The target was a bacterial BadM/Rrf2 family transcriptional regulator, possibly a single domain of it.

Target sequence: MQLTRFTDVSLRVLMHLARLAPHEQATTQDIAARYNVPYNHLNKAVHHLSKAGWITSSRGRGGGIRLAVAPGELRIGEVVRSTEPPGDVVDCFSQTCPLRFACALKCALDEAHRAFYARLDEYTLADVAGNPGQALLELA

Starting minibinder sequence: GKSRSEEKLEALLELARVLKELDPEKAARNIGTVLFYFARGDKRRLDRQFEKYIKKAKKKNSEKSRRIRRELREIRRILLQ

Predicted complex (target, then binder):
Amino acid sequence: MQLTRFTDVSLRVLMHLARLAPHEQATTQDIAARYNVPYNHLNKAVHHLSKAGWITSSRGRGGGIRLAVAPGELRIGEVVRSTEPPGDVVDCFSQTCPLRFACALKCALDEAHRAFYARLDEYTLADVAGNPGQALLELA
Amino acid sequence: GKSRSEEKLEALLELARVLKELDPEKAARNIGTVLFYFARGDKRRLDRQFEKYIKKAKKKNSEKSRRIRRELREIRRILLQ
């Protein structure tokens, strides 16, 4: 199973922004260059993440961007669910399978699909991008 | 005496200790979240974090619970001033 390029780019933007110092912003141009991502693909991800309320920009498109929510409050499952295609795993089996067998296979695949996102919901952006709170905890 | 900046720094160190006691598994995540909103001056989201921690402390229903809630309320007061 592979996540889409849109999901991959979206996660890279979020992880990059999560690693910035508190006063820093990043430009979409800098991120595109750093991760070797076509600018149009990056802009689509930035637009989506902004619409979701997870990032903000100071001067519109192409300006500085930063996280709008704390990394510890953004669950990875939320992000991936929003960037992956919607719908059931098994759309193409509905016409060709016996009702009882199609039900059982569809139920198993739906359960696996739910488990995938349930597992991702256990992680926040802070857990995967690094967490400045760890340093303060060590001082205490 | 202490400046307000020194008082707030001490409160953040106390918060790290309190959150470590309250929820050791999530302490680093929670401290990072408070630091994020504190650095931004986002008092509303910062206050909401404290409400969450106080609610979690209530579920323990003990003398430890009362002490932790008292400490959280005092730290919140200092950081939001």
């Amino acid at each position: 199973m592979q996540l889409t390029r849109f999901t991959d780019v979206s996660l890279r933007v979020l992880m990059h922004l999560a690693r910035l110092a508190p006063h820093e912003q990043a430009t979409t141009q800098d991120i595109a260059a750093r991760y070797n991502v076509p600018y149009n693909h990056l802009n689509k991800a930035v637009h989506h993440l902004s619409k979701a309320g997870w990032i903000t920009s100071s001067r519109g498109r192409g300006g500085g961007i930063r996280l709008a929510v704390a990394p510890g409050e953004l669950r990875i499952g939320e992000v991936v669910r929003s960037t992956e295609p919607p719908g059931d795993v098994v759309d193409c089996f509905s016409q060709t399978c016996p009702l009882r067998f199609a039900c059982a296979l569809k139920c198993a695949l739906d359960e696996a699909h739910r488990a995938f996102y349930a597992r991702l919901d256990e992680y926040t952006l802070a857990d995967v991008a690094g967490n400045p709170g760890q340093a303060l905890l060590e001082l205490a | 005496g202490k400046s307000r900046s020194e008082e707030k720094l001490e409160a953040l160190l106390e918060l790290a200790r309190v959150l470590k006691e309250l929820d050791p598994e999530k302490a680093a995540r929670n401290i990072g979240t408070v630091l994020f909103y504190f650095a931004r001056g986002d008092k509303r989201r910062l206050d909401r974090q404290f409400e969450k921690y106080i609610k979690k402390a209530k579920k323990k229903n003990s003398e430890k619970s009362r002490r932790i809630r008292r400490e959280l309320r005092e730290i919140r007061r200092i950081l939001l001033q």

All structures and binding outcomes described here were predicted by computation, and none was measured.

## Trial 1: F36→H

F36→H scored far below the starting design, which remained the template, or best design so far. In the binder's second helix, F36 had rested against target L67, V69, A70 and P71. With histidine, the complex could not be modelled reliably, suggesting that this nonpolar patch was poorly served by a smaller, more polar ring.

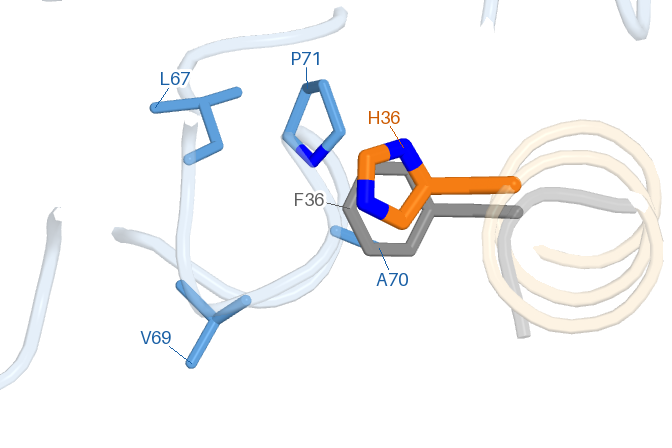
F36→H beside target L67, V69, A70 and P71, with the old side chain gray, the new one orange and target residues blue. Dashes in these pictures mark polar contacts in a single prediction; a bond that most other predictions lack is treated as absent in the text.

## Trial 2: L13→V + A16→W + A28→R

L13→V + A16→W + A28→R was expected to reduce affinity sharply. In the binder's first helix, L13 had touched target L136, and A16 both L136 and L137. Binder A28, in the second helix, had lain against target Q134 and formed a backbone hydrogen bond to N131. The variant's placement was uncertain. Large side chains may have crowded either alanine site, but no mutation was tested alone.

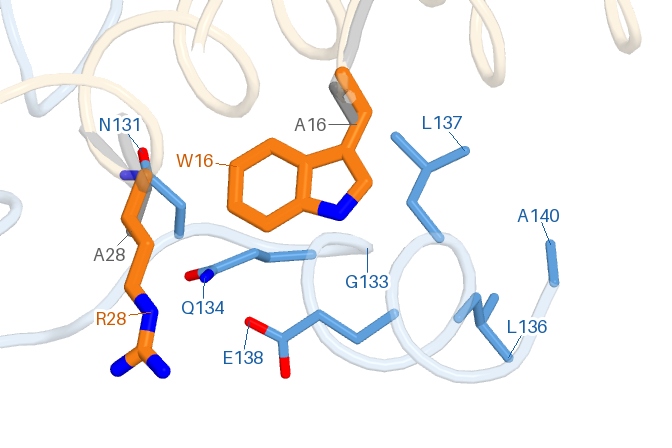
A28→R and A16→W near target N131, Q134, L136 and L137.

## Trial 3: K20→I + R40→P

K20→I + R40→P fell far below the template. Binder position 20 still touched target L137, but proline lost R40's contact with target R66 and its hydrogen bond to the L67 backbone. Binder A16 and A28 also lost contact with target L136 and Q134, respectively. Proline, which cannot donate a hydrogen bond and may have distorted the second helix, was the likelier cause.

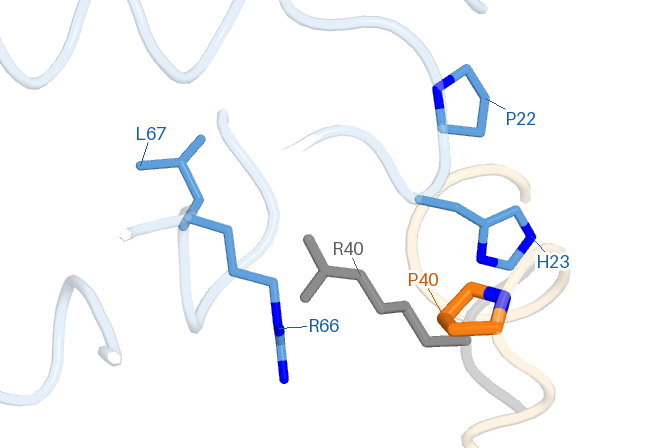
R40→P near target P22, H23, R66 and L67.

## Trial 4: A28→I + L35→M + Y37→F

A large loss of affinity was predicted for A28→I + L35→M + Y37→F, all in the second helix. Binder L35 had touched target L136, while Y37 had hydrogen-bonded to target E73 and the A70 backbone. No dependable binding arrangement emerged. Removing the tyrosine hydroxyl or adding branched bulk at position 28 could each have contributed.

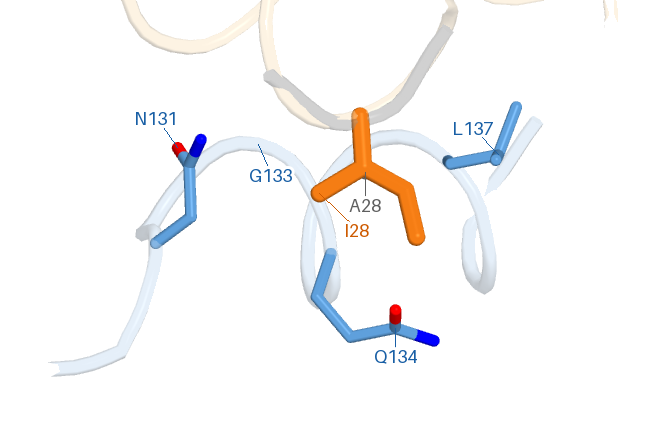
A28→I beside target N131, G133, Q134 and L137.

## Trial 5: Y37→F + R40→F

Y37→F + R40→F also scored far below the template. The phenylalanines lacked the polar groups with which binder Y37 and R40 could bond to target A70, E73 and L67, and the complex was not predicted with confidence. Removing the like-charge pairing of binder R40 with target R66 apparently did not compensate.

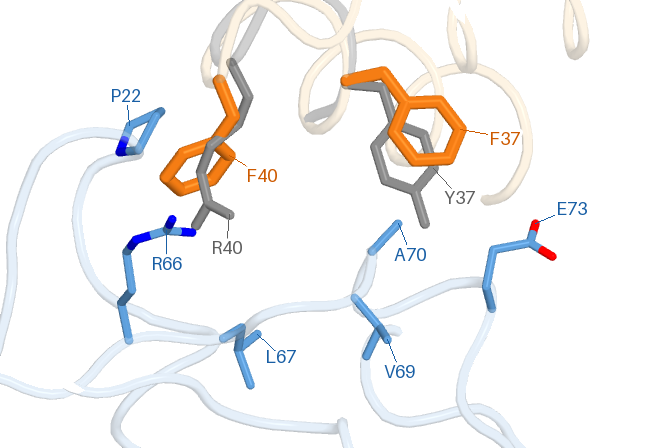
R40→F and Y37→F near target R66, L67, A70 and E73.

## Trial 6: A28→E + R29→H + F36→K

Predicted affinity dropped steeply with A28→E + R29→H + F36→K. Binder R29 had touched target G72 and T124 and formed a salt bridge with D127, despite lying near the positive R75. The variant could not be placed reliably. Histidine probably weakened that bridge, and lysine brought charge to the nonpolar site where histidine had already fared poorly in trial 1.

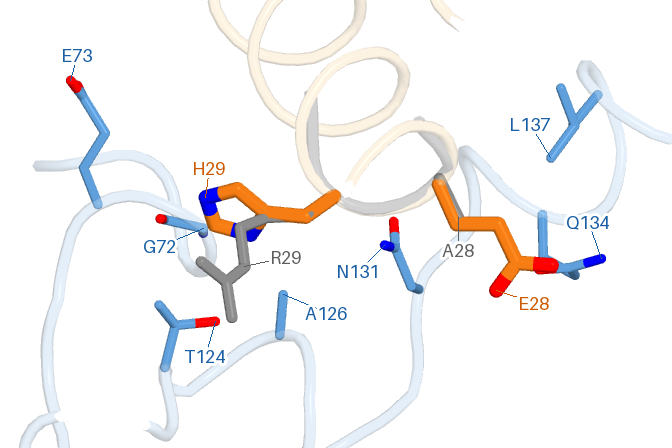
R29→H and A28→E, overlaid on the earlier design's pose, near target G72, T124, N131 and Q134.

## Trial 7: D42→M

D42→M scored above the template and replaced it. In the loop after the binder's second helix, aspartate had made no stable target contact, whereas methionine grazed target A68. Binder R40 also left target R66 and L67 to lie against P22 and hydrogen-bond to the L20 backbone. The gain may have reflected both the new nonpolar contact and relief of repulsion between the arginines.

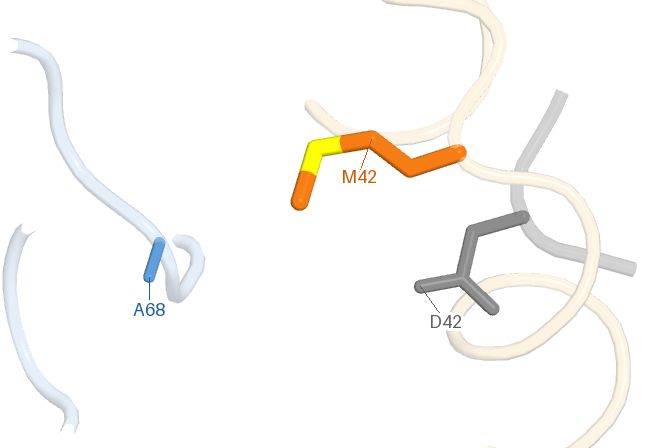
D42→M beside target A68.

## Trial 8: T33→I + A39→L

T33→I + A39→L was expected to enhance affinity, and both mutations were carried forward. Binder I33 kept threonine's contacts with target A70 and E73 and added G72, while L39 touched target P22 as alanine had. The larger nonpolar side chains plausibly covered these surfaces more fully, although their contributions were not separated.

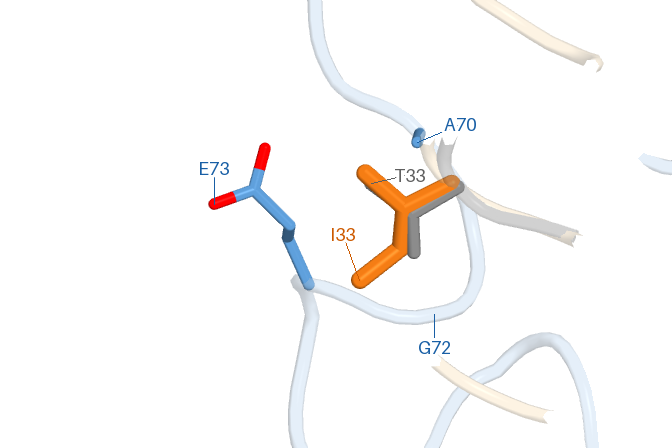
T33→I beside target A70, G72 and E73.

## Trial 9: R4→L + K52→R

R4→L + K52→R scored about level with the template and was not retained. Position 4, early in the binder's first helix, made no lasting target contact with either residue. In the third helix, arginine preserved K52's salt bridge to target E73, so either positive side chain appeared adequate.

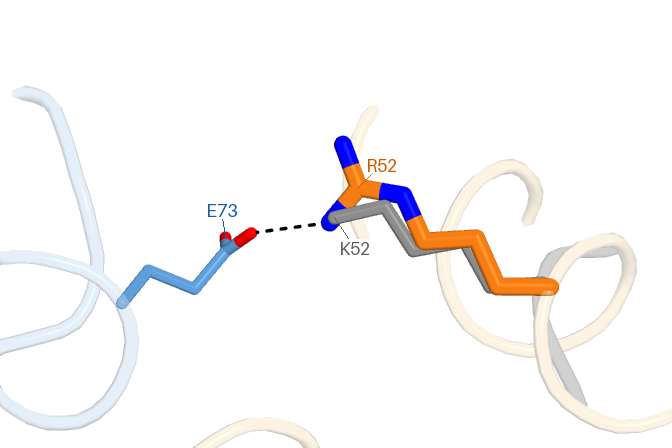
K52→R beside target E73.

## Trial 10: L13→M

L13→M left predicted affinity essentially unchanged, and the template kept leucine. Binder M13 maintained the contacts with target L136 and L139 and also reached A140. The longer, flexible side chain seemed to be accommodated, but its extra reach brought no clear benefit.

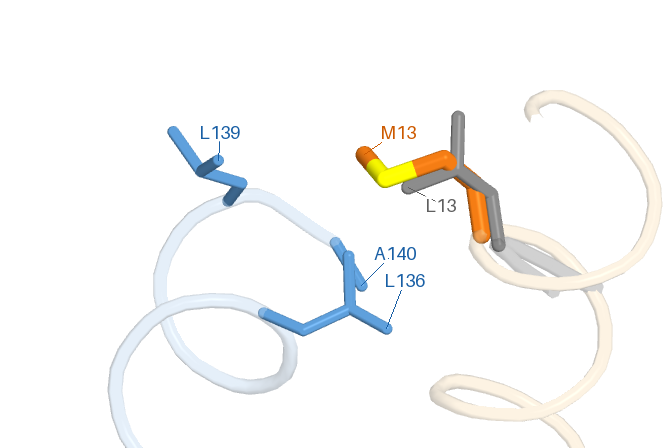
L13→M beside target L136, L139 and A140.

## Trial 11: L12→M + I31→T

L12→M + I31→T scored below the template. Binder position 12 only brushed target L136 before and after. In the second helix, T31 kept isoleucine's contacts with target G133 and L136 but lost L137, and binder L13 and K20 lost contact with L136 and L137, respectively. A polar hydroxyl may have been unfavorable among these leucines, though an effect of M12 could not be excluded.

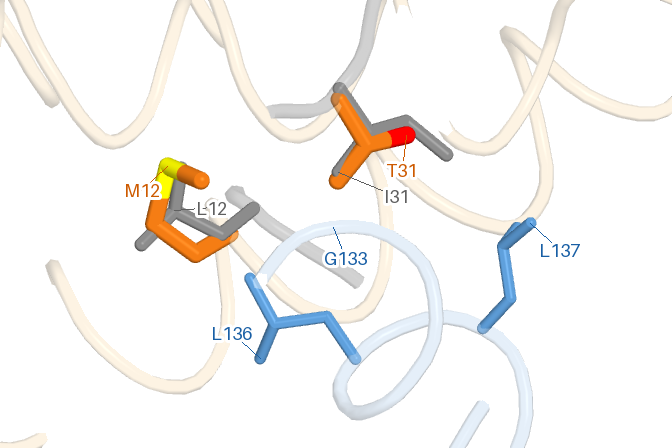
I31→T and L12→M beside target G133, L136 and L137.

## Trial 12: A28→Q + Y37→W + M42→I

A28→Q + Y37→W + M42→I was expected to reduce affinity greatly. Binder Q28 gained a hydrogen bond to target Q134 and a contact with L137, but lost the backbone bond to N131. W37 stayed against target V69 and A70 without tyrosine's hydrogen bonds, and I42 no longer reached A68. The losses apparently outweighed the new contacts.

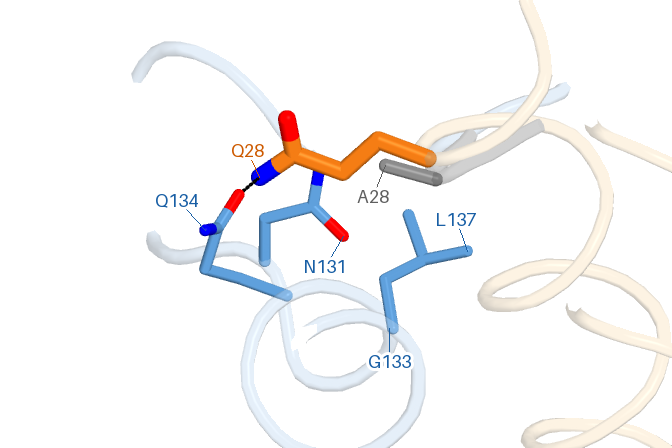
A28→Q beside target N131, G133, Q134 and L137.

## Trial 13: I33→R

On its own, I33→R scored far below the template. Binder I33 had fitted against target A70, G72 and E73, and arginine left the binding mode unresolved. Although E73 offered an opposite charge, the site had accepted the compact threonine and isoleucine, suggesting that a long, charged side chain did not fit.

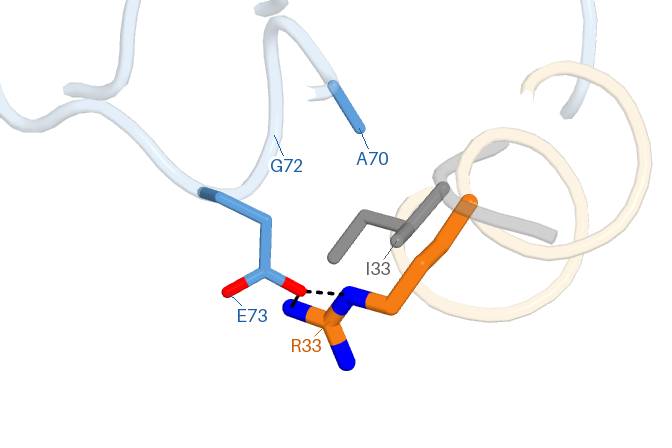
I33→R beside target A70, G72 and E73.

## Trial 14: Y37→N + Q49→H

With Y37→N + Q49→H, a large reduction in affinity was again predicted. Binder Y37 had covered target V69 and A70 and hydrogen-bonded to A70 and E73, whereas Q49, in the third helix, had only skimmed E73. No trustworthy complex was obtained. Asparagine, though polar, probably lacked the reach and ring surface to replace tyrosine.

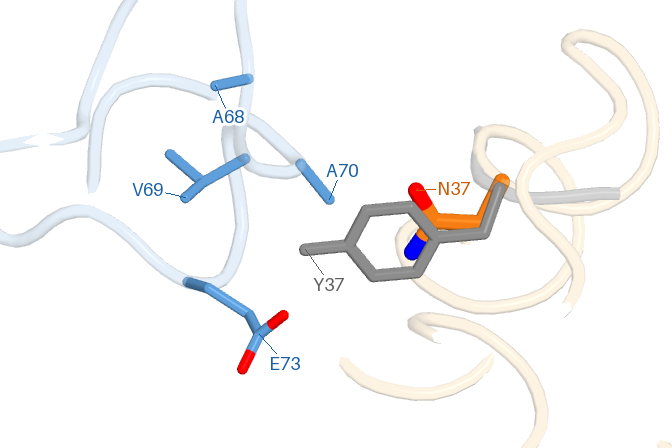
Y37→N, overlaid on the earlier design's pose, near target A68, V69, A70 and E73.

## Trial 15: L12→I + L13→Y + K20→R

L12→I + L13→Y + K20→R roughly matched the template and was set aside. Binder I12 met target L136 more firmly, Y13 kept L136 while exchanging L139 for A140, and R20 added a hydrogen bond to the L137 backbone. This face of the first helix seemed tolerant of substitution, without a net predicted gain.

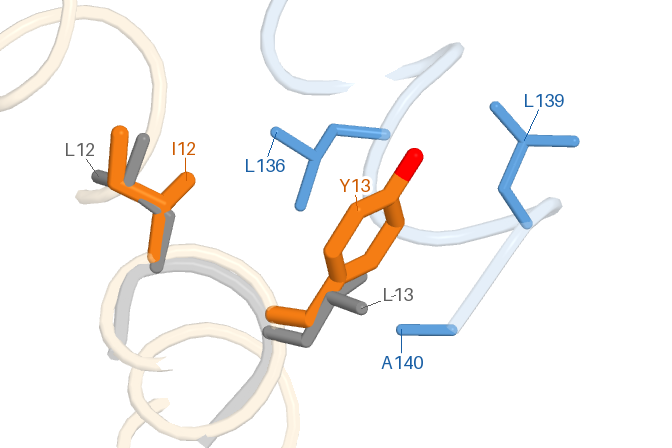
L13→Y and L12→I beside target L136, L139 and A140.

## Trial 16: K26→N + I31→A + K52→R

K26→N + I31→A + K52→R scored above the template, and all three mutations were kept. Binder loop position 26 remained without a stable target contact, and R52 maintained the salt bridge to target E73. A31 touched only target G133, giving up L136 and L137. However, binder L12 and A16 now sat against L136, and K20 hydrogen-bonded to the L137 backbone, while L13 lost target L136 and R29 lost T124. Alanine may have let the first helix settle closer without introducing the hydroxyl of trial 11, but its effect was not isolated.

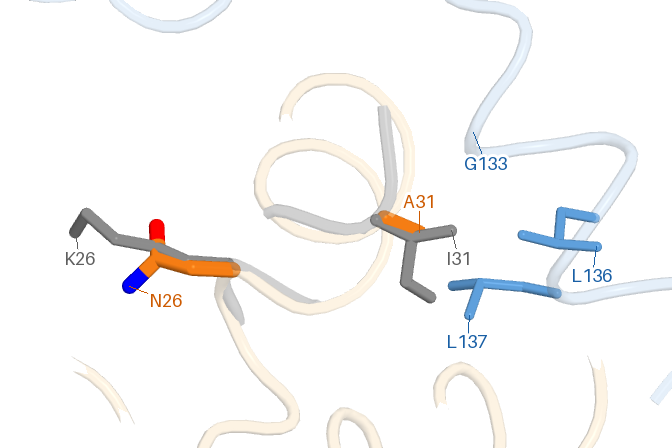
I31→A and K26→N, shown with target G133, L136 and L137.

## Final design

The best design combined K26→N + I31→A + T33→I + A39→L + D42→M + K52→R. It scored far above the starting design, and its interface was predicted with confidence.

Final sequence: GKSRSEEKLEALLELARVLKELDPENAARNAGIVLFYFLRGMKRRLDRQFERYIKKAKKKNSEKSRRIRRELREIRRILLQ

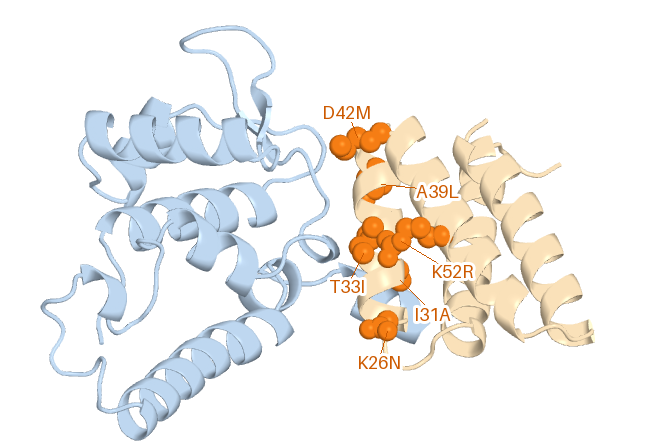
The whole final complex, with the target pale blue, the binder pale orange and side chains that differ from the start as orange spheres.

## What the predictions favored

The binder's second helix carried the core of the modelled interface. Against target L67 to E73, the predictions favored a nonpolar ring at binder position 36, a compact hydrophobic residue at 33 and tyrosine at 37, whose ring and hydroxyl both appeared useful. Beside these, they favored leucine at 39 and arginine at 40 near target P22, methionine at 42 against A68, and lysine or arginine at 52 opposite E73.

Against target N131 to A140, the best design had alanines at binder positions 16, 28 and 31, flanked by nonpolar side chains at 12 and 13 and lysine at 20, with some latitude at those flanking sites.

The clearest substitutions to avoid were histidine at binder position 36 and arginine at 33, each tested alone. Enlarging A16 or A28, replacing Y37 or R40, and placing threonine at 31 also accompanied lower predicted affinity, although only in combination with other mutations.